Interviewer: The target is a bacterial nuclear transport factor 2 family protein: MPDTTNTKSDLEILTQLNADFLASVQNGDVRRFEQILAEDFMASLPDFLLRDKKQFLDMMAAPRPFGELKADDVRIRLLGDFAIIHAHMTFRTADGVRRQGRYTDDWQRRDGKWLCVAANTFWEP

The starting minibinder is: MTDRERARAFVALVERSRSPAEIQRRGARFLRRELGFPEAEARYFILMAPMPDILEYLREGPGSSPEKRERLIERLARLFAEARRAQ

The predicted pose of the binder on its target:
């Protein structure tokens, strides 16, 4: 039986999961991704290729060709057992050029646990 | 090969490619050969570093502006130089 006085709200949980996702991208934290990505996770990435969980984790295992990854303008929409996280992001490539883009990540509560089921990322000029 | 020569060759393979999948396949093979990148590292590099510039270049049609082509070559040469220095 969960302790209702110490139970985090879905919003608090998803806020932390967004932070974990971002840190995991920046650090290539495959172990954390294995915990928070659903087995049927798919990512639509801005090279216009769709990647499944295994393909995504293979990329996360590689050295980072960027740094200073940050998110802002974060909005979490709770839709029952489903949630969408919208955000703006910035990072810097190794040659010093700052990039920006936006993402949406779809989360679903499965057996009492929030898992990321989809990510969609695109670059902005 | 110099980094500028590598960059020029990379732009040429981009121009011959018919899809993002082909850019990734050809580009990853190129980076494996020229920079020693494993496959996944090469693909992630292409996605995160030059891909925005590549897509912008292709949007207006390759060869429509020699100046844009040269700027892409210069950008890629810097990226390749930085990647080699990090090794």
């Amino acid at each position: 039986m969960p302790d209702t006085t110490n139970t985090k709200s879905d919003l608090e949980i998803l806020t932390q999961l967004n932070a974990d996702f971002l840190a995991s991208v920046q650090n290539g934290d495959v172990r954390r991704f294995e915990q928070i990505l659903a087995e049927d996770f798919m990512a639509s990435l801005p090279d216009f290729l769709l990647r499944d969980k295994k393909q995504f984790l293979d990329m996360m295992a590689a050295p980072r060709p960027f740094g200073e990854l940050k998110a802002d303008d974060v909005r979490i929409r709770l839709l029952g057992d489903f949630a969408i996280i919208h955000a703006h992001m910035t990072f810097r490539t190794a040659d010093g050029v700052r990039r920006q883009g936006r993402y949406t990540d779809d989360w679903q509560r499965r057996d009492g646990k929030w898992l990321c089921v989809a990510a969609n990322t695109f670059w902005e000029p | 090969m110099t980094d500028r020569e590598r960059a020029r060759a990379f732009v040429a393979l981009v121009e011959r490619s018919r899809s993002p999948a082909e850019i990734q396949r050809r580009g990853a093979r190129f980076l494996r050969r020229e920079l020693g990148f494993p496959e996944a590292e090469a693909r992630y590099f292409i996605l995160m570093a030059p891909m925005p510039d590549i897509l912008e270049y292709l949007r207006e049609g390759p060869g429509s502006s020699p100046e844009k082509r040269e700027r892409l070559i210069e950008r890629l040469a810097r990226l390749f130089a930085e990647a080699r220095r990090a090794q």

Designer: All structures and binding outcomes here are computed, not measured.

Interviewer: The first step is Y44W with L47H, in binder helix 3. What do the original residues touch?

Designer: Y44 lies against target M59, M60 and R64 through F66, hydrogen-bonding to R64. L47 meets target L45, P46, D47 and M59, and makes a backbone hydrogen bond to W123. Computed binding drops sharply, and the binder has no reliable placement. Tryptophan may be too bulky, or histidine too polar, for these largely hydrophobic sites.

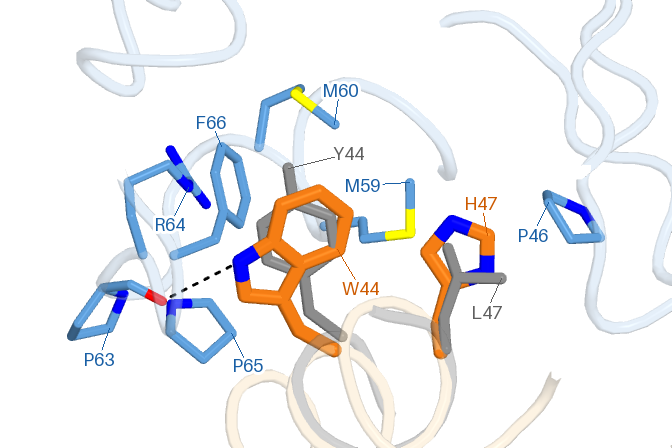
Y44W and L47H near target P46, M59, M60 and F66, with old side chains gray, new ones orange and target residues blue. Only one of the repeated predictions is pictured each time, with dashes for its possible hydrogen bonds; some don't hold up in repeat predictions, and the text doesn't count them.

Interviewer: What about Q24S in helix 2 and R43A in helix 3?

Designer: Q24 hydrogen-bonds to target D47 and touches L49; R43 has no stable contact. Computed binding goes up, making this the reference. Serine keeps the D47 bond, and alanine grazes target R51. Binder A21 gains a backbone-to-backbone hydrogen bond with D47, and binder R25 reaches L49. The shorter side chains may let helix 2 settle closer.

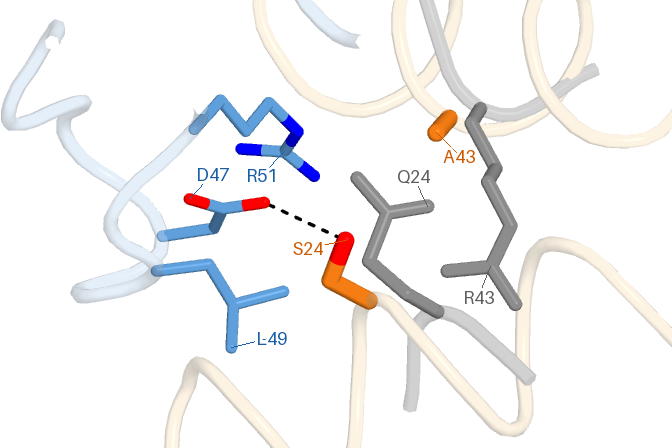
Q24S and R43A with target D47, L49 and R51.

Interviewer: Next come E41Q and P50L in helix 3, with A83G in helix 4.

Designer: Only E41 has steady contacts, with target loop residues A62 and P63. The trio raises computed binding and becomes the reference. Glutamine keeps those contacts, the other two still make none, and binder F45 replaces M48 against target P65. Removing a proline might relax helix 3, but the contacts don't explain the gain.

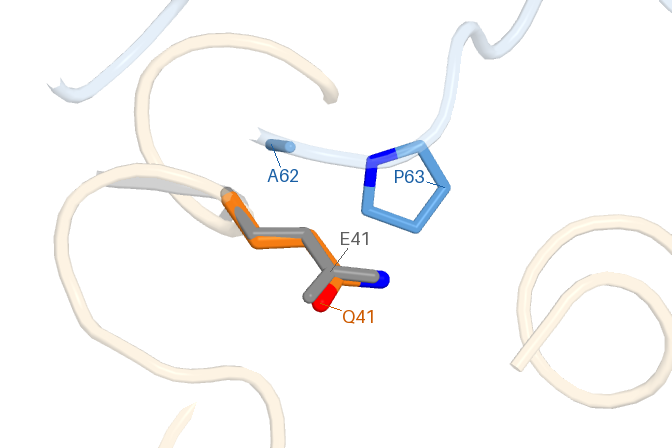
E41Q with target A62 and P63.

Interviewer: And A40E with Y44G?

Designer: A40 rests on target D58, while Y44 spans the patch from M59 to F66. Computed binding goes far down. Glutamate gains a salt bridge to target R51, but glycine only skims M59 and A62, and binder L47 loses its bond to W123. Losing the ring probably costs most, and glycine may also loosen the helix.

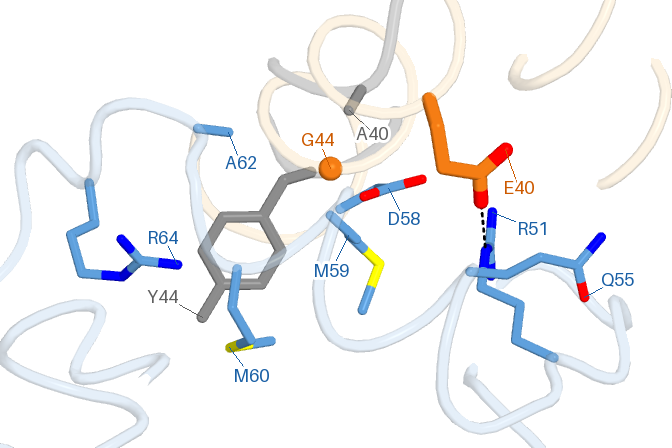
A40E and Y44G near target R51, D58, M59 and R64.

Interviewer: How about R59A, in helix 3, and P62A, in the following loop?

Designer: R59 touches target P125; P62 has no lasting partner. Computed binding holds level, so the reference stays. Neither alanine engages the target, suggesting that the P125 contact is dispensable.

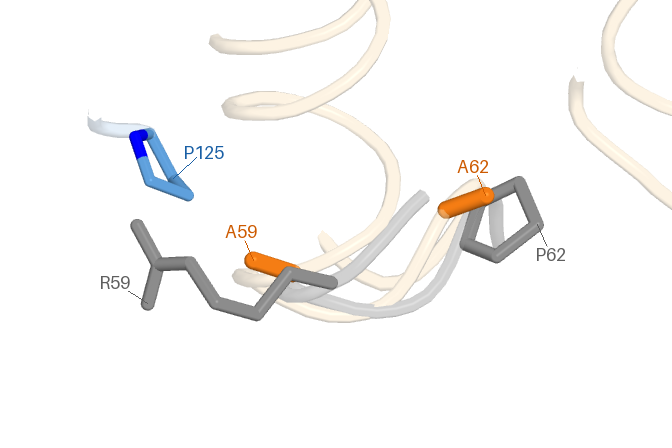
R59A and P62A with target P125.

Interviewer: What happens with M48Y, D53S and E56K, all in helix 3?

Designer: M48 sits against target F66, F91 and W123, D53 forms a salt bridge with R99, and E56 brushes R99 and P125. Down goes computed binding. Tyrosine meets the same aromatics, serine offers R99 only a hydrogen bond, and lysine makes no steady contact. Binder Y44 also loses its bond to R64. Crowding could be responsible, as could removing negative charge near R99.

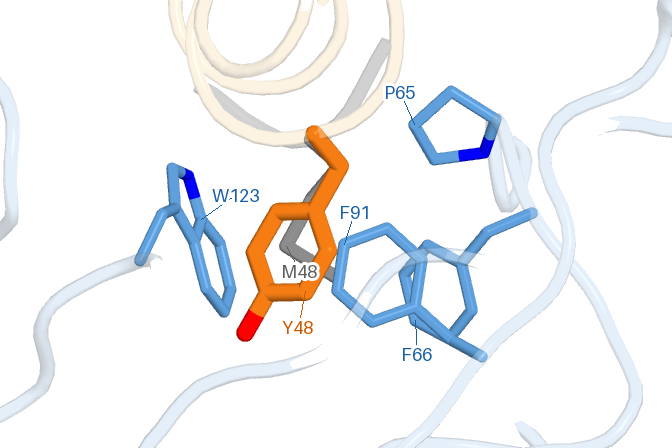
M48Y with target P65, F66, F91 and W123.

Interviewer: Now M51Y in helix 3, with R75S and E82V in helix 4?

Designer: M51 contacts target D47 and W123. R75 forms a salt bridge with target D95, hydrogen-bonds to T93 and touches V97, though it sits near positively charged R99. E82 meets target A94. Computed binding falls. Tyrosine trades D47 for P46, valine retains A94, and serine hardly reaches D95. The missing salt bridge is a plausible cause.

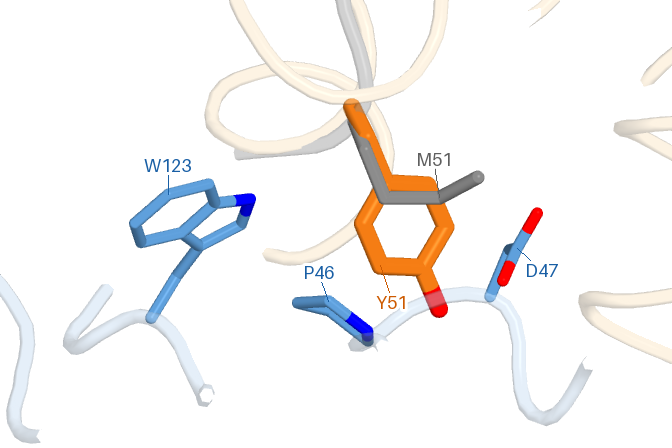
M51Y with target P46, D47 and W123.

Interviewer: What of R8E and A12D in helix 1?

Designer: Neither original residue engages the target. Computed binding is essentially unchanged, and the pair is left behind. The new acids make no stable contacts either, which probably explains the indifference.

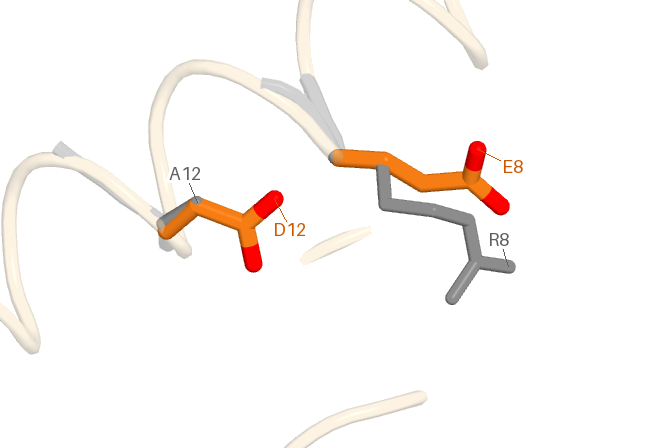
R8E and A12D, with no target residue close enough to draw.

Interviewer: Then R25K in helix 2 and A49S in helix 3?

Designer: R25 leans on target L49, and A49 grazes P65 and T93. There is no real shift in computed binding, so the reference stands. Lysine keeps the L49 contact and serine still skims P65; these conservative mutations seem to preserve what matters.

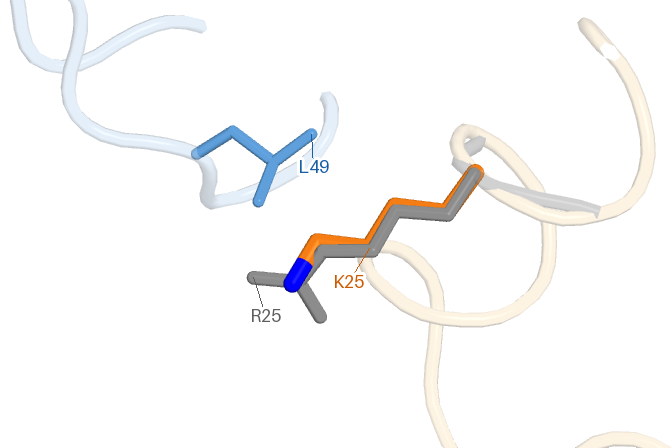
R25K with target L49.

Interviewer: Suppose P62A returns, with L76F in helix 4.

Designer: Neither position has a steady target partner. This step lifts computed binding and becomes the reference. Both new residues also lack contacts, but binder L55 now meets target W123. Phenylalanine may adjust the binder's internal packing. P62A made no evident difference alongside R59A, which hints at L76F without isolating it.

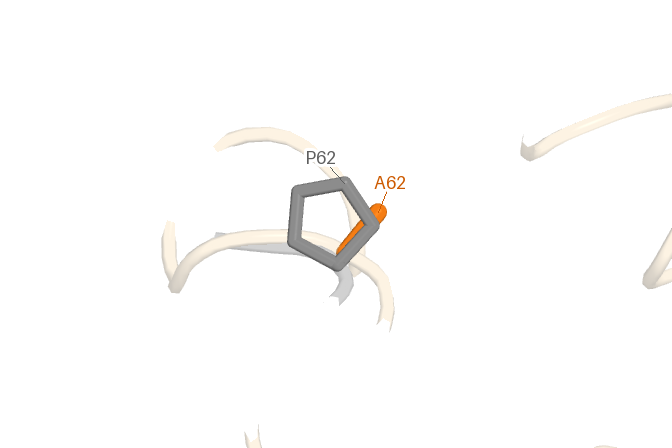
P62A, with no target residue near enough to show.

Interviewer: What do F45W and R75W do?

Designer: F45 rests on target P65, and R75 pairs with D95. The result is a large fall in computed binding. Each tryptophan touches the same partner, but the salt bridge is gone, as are binder Y44's contact with P65 and L55's with W123. Bulk apparently cannot substitute for charge, and it may displace neighbors.

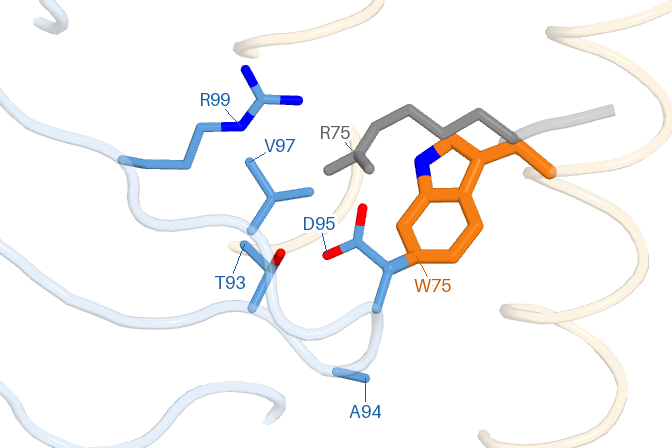
R75W with target T93, A94, D95, V97 and R99.

Interviewer: And L55I with E56H?

Designer: L55 lies on target W123, while E56 just reaches P125. Computed binding stays about where it was, and so does the reference. Isoleucine keeps W123 and adds P125, histidine remains marginal, and binder P20 loses target F48. Either branched hydrophobic residue seems adequate at position 55.

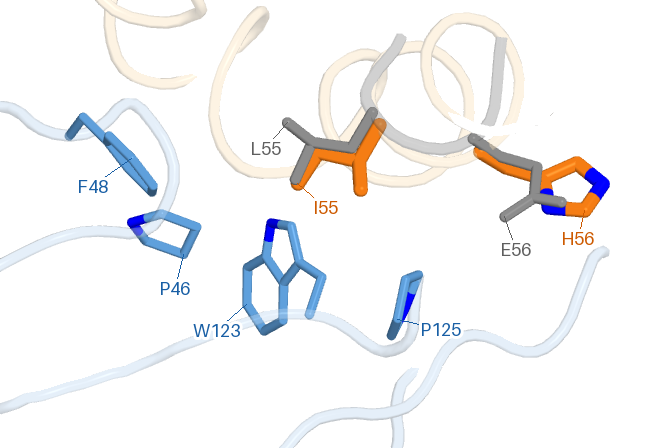
L55I and E56H with target P46, F48, W123 and P125.

Interviewer: How do F45Q and R75A fare?

Designer: They replace the ring against target P65 and the charge paired with D95. Computed binding goes down steeply. Glutamine still touches P65, but alanine scarcely reaches D95. All three R75 replacements lose the salt bridge and accompany a decline, implicating it. The two larger declines also change F45, so that ring may matter too.

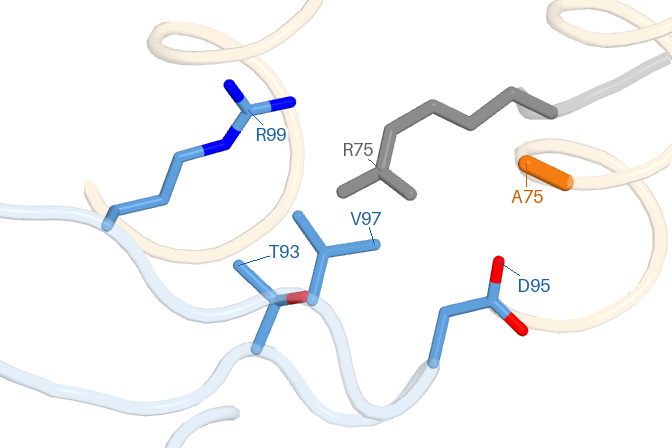
R75A with target T93, D95, V97 and R99.

Interviewer: Take M48A with A49M.

Designer: M48 contacts the target's three aromatics, F66, F91 and W123; A49 lightly touches P65 and T93. Computed binding declines. Alanine retains only F66, while the new methionine settles against P65 and T93. Binder A21 also loses its backbone bond to D47. Moving methionine along by one position probably leaves the aromatic site underfilled.

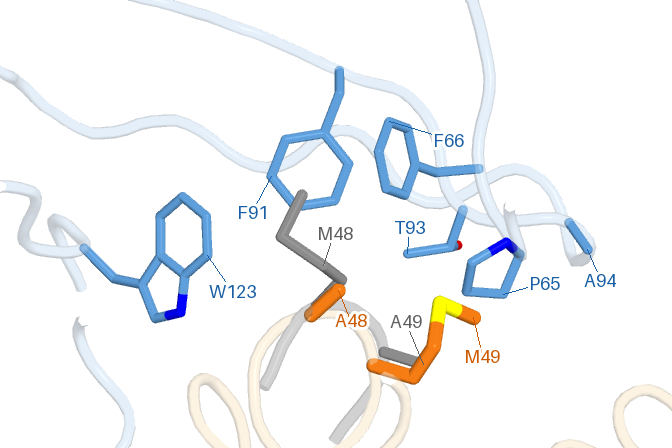
M48A and A49M near target P65, F66, F91, T93 and W123.

Interviewer: What about L47Y, D53L and E56F?

Designer: L47 covers target L45 through D47 and bonds to W123, D53 pairs with R99, and E56 skims P125. These mutations lower computed binding. Tyrosine adds packing against target M59 and W123, and phenylalanine rests on P125, but leucine cannot form the R99 salt bridge. Binder L55 also leaves W123. Extra contact apparently fails to offset the lost charge pair, though crowding is possible too.

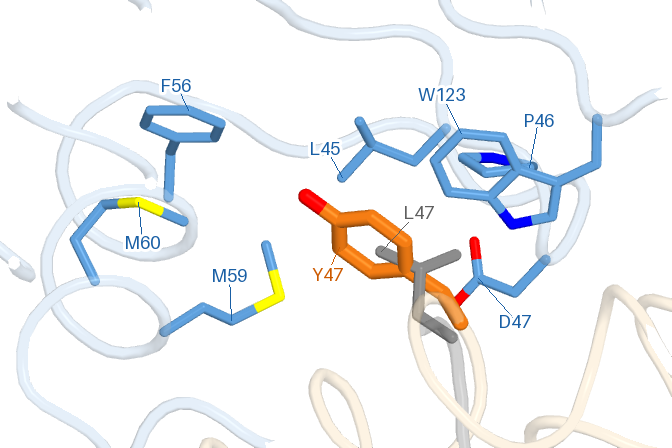
L47Y near target L45, P46, D47, M59 and W123.

Interviewer: And M48F and E56A, with L79F in helix 4?

Designer: M48 occupies the target's aromatic site, E56 brushes P125, and L79 touches D95. Computed binding ends up far lower. Phenylalanine 48 adds target P65, phenylalanine 79 adds T93, and alanine meets P125. Yet binder F45 loses P65 and L55 loses W123. Rigid rings may push their neighbors away, although no mutation is tested alone.

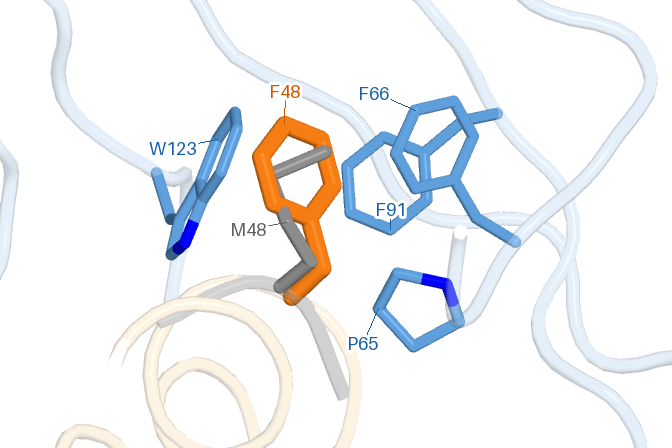
M48F with target P65, F66, F91 and W123.

Interviewer: Which design comes out best overall?

Designer: The reference carrying Q24S, E41Q, R43A, P50L, P62A, L76F and A83G. Its predicted binding is far above the start's, with a confidently modelled interface. Its sequence is: MTDRERARAFVALVERSRSPAEISRRGARFLRRELGFPEAQAAYFILMALMPDILEYLREGAGSSPEKRERLIERFARLFAEGRRAQ

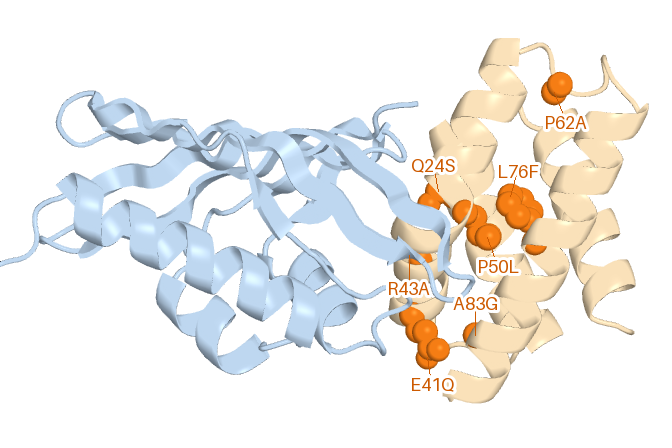
The final complex, with the target pale blue, the binder pale orange and side chains differing from the start as orange spheres.

Interviewer: So what does this target want from a binder?

Designer: The predictions favor a closely fitted hydrophobic face on helix 3: tyrosine at 44 against target M59 through F66, phenylalanine at 45 on P65, leucine at 47 on L45 through D47, and flexible methionine at 48 among F66, F91 and W123. Binder M51, P52 and L55 further cover W123.

Around that face, they favor binder D53 opposite target R99, binder R75 opposite target D95, and a small hydrogen-bonding residue at 24 beside target D47. Since mutations came in groups, these preferences are inferences. The predictions argue against enlarging or hollowing out the central side chains, and against trading either salt bridge for extra packing.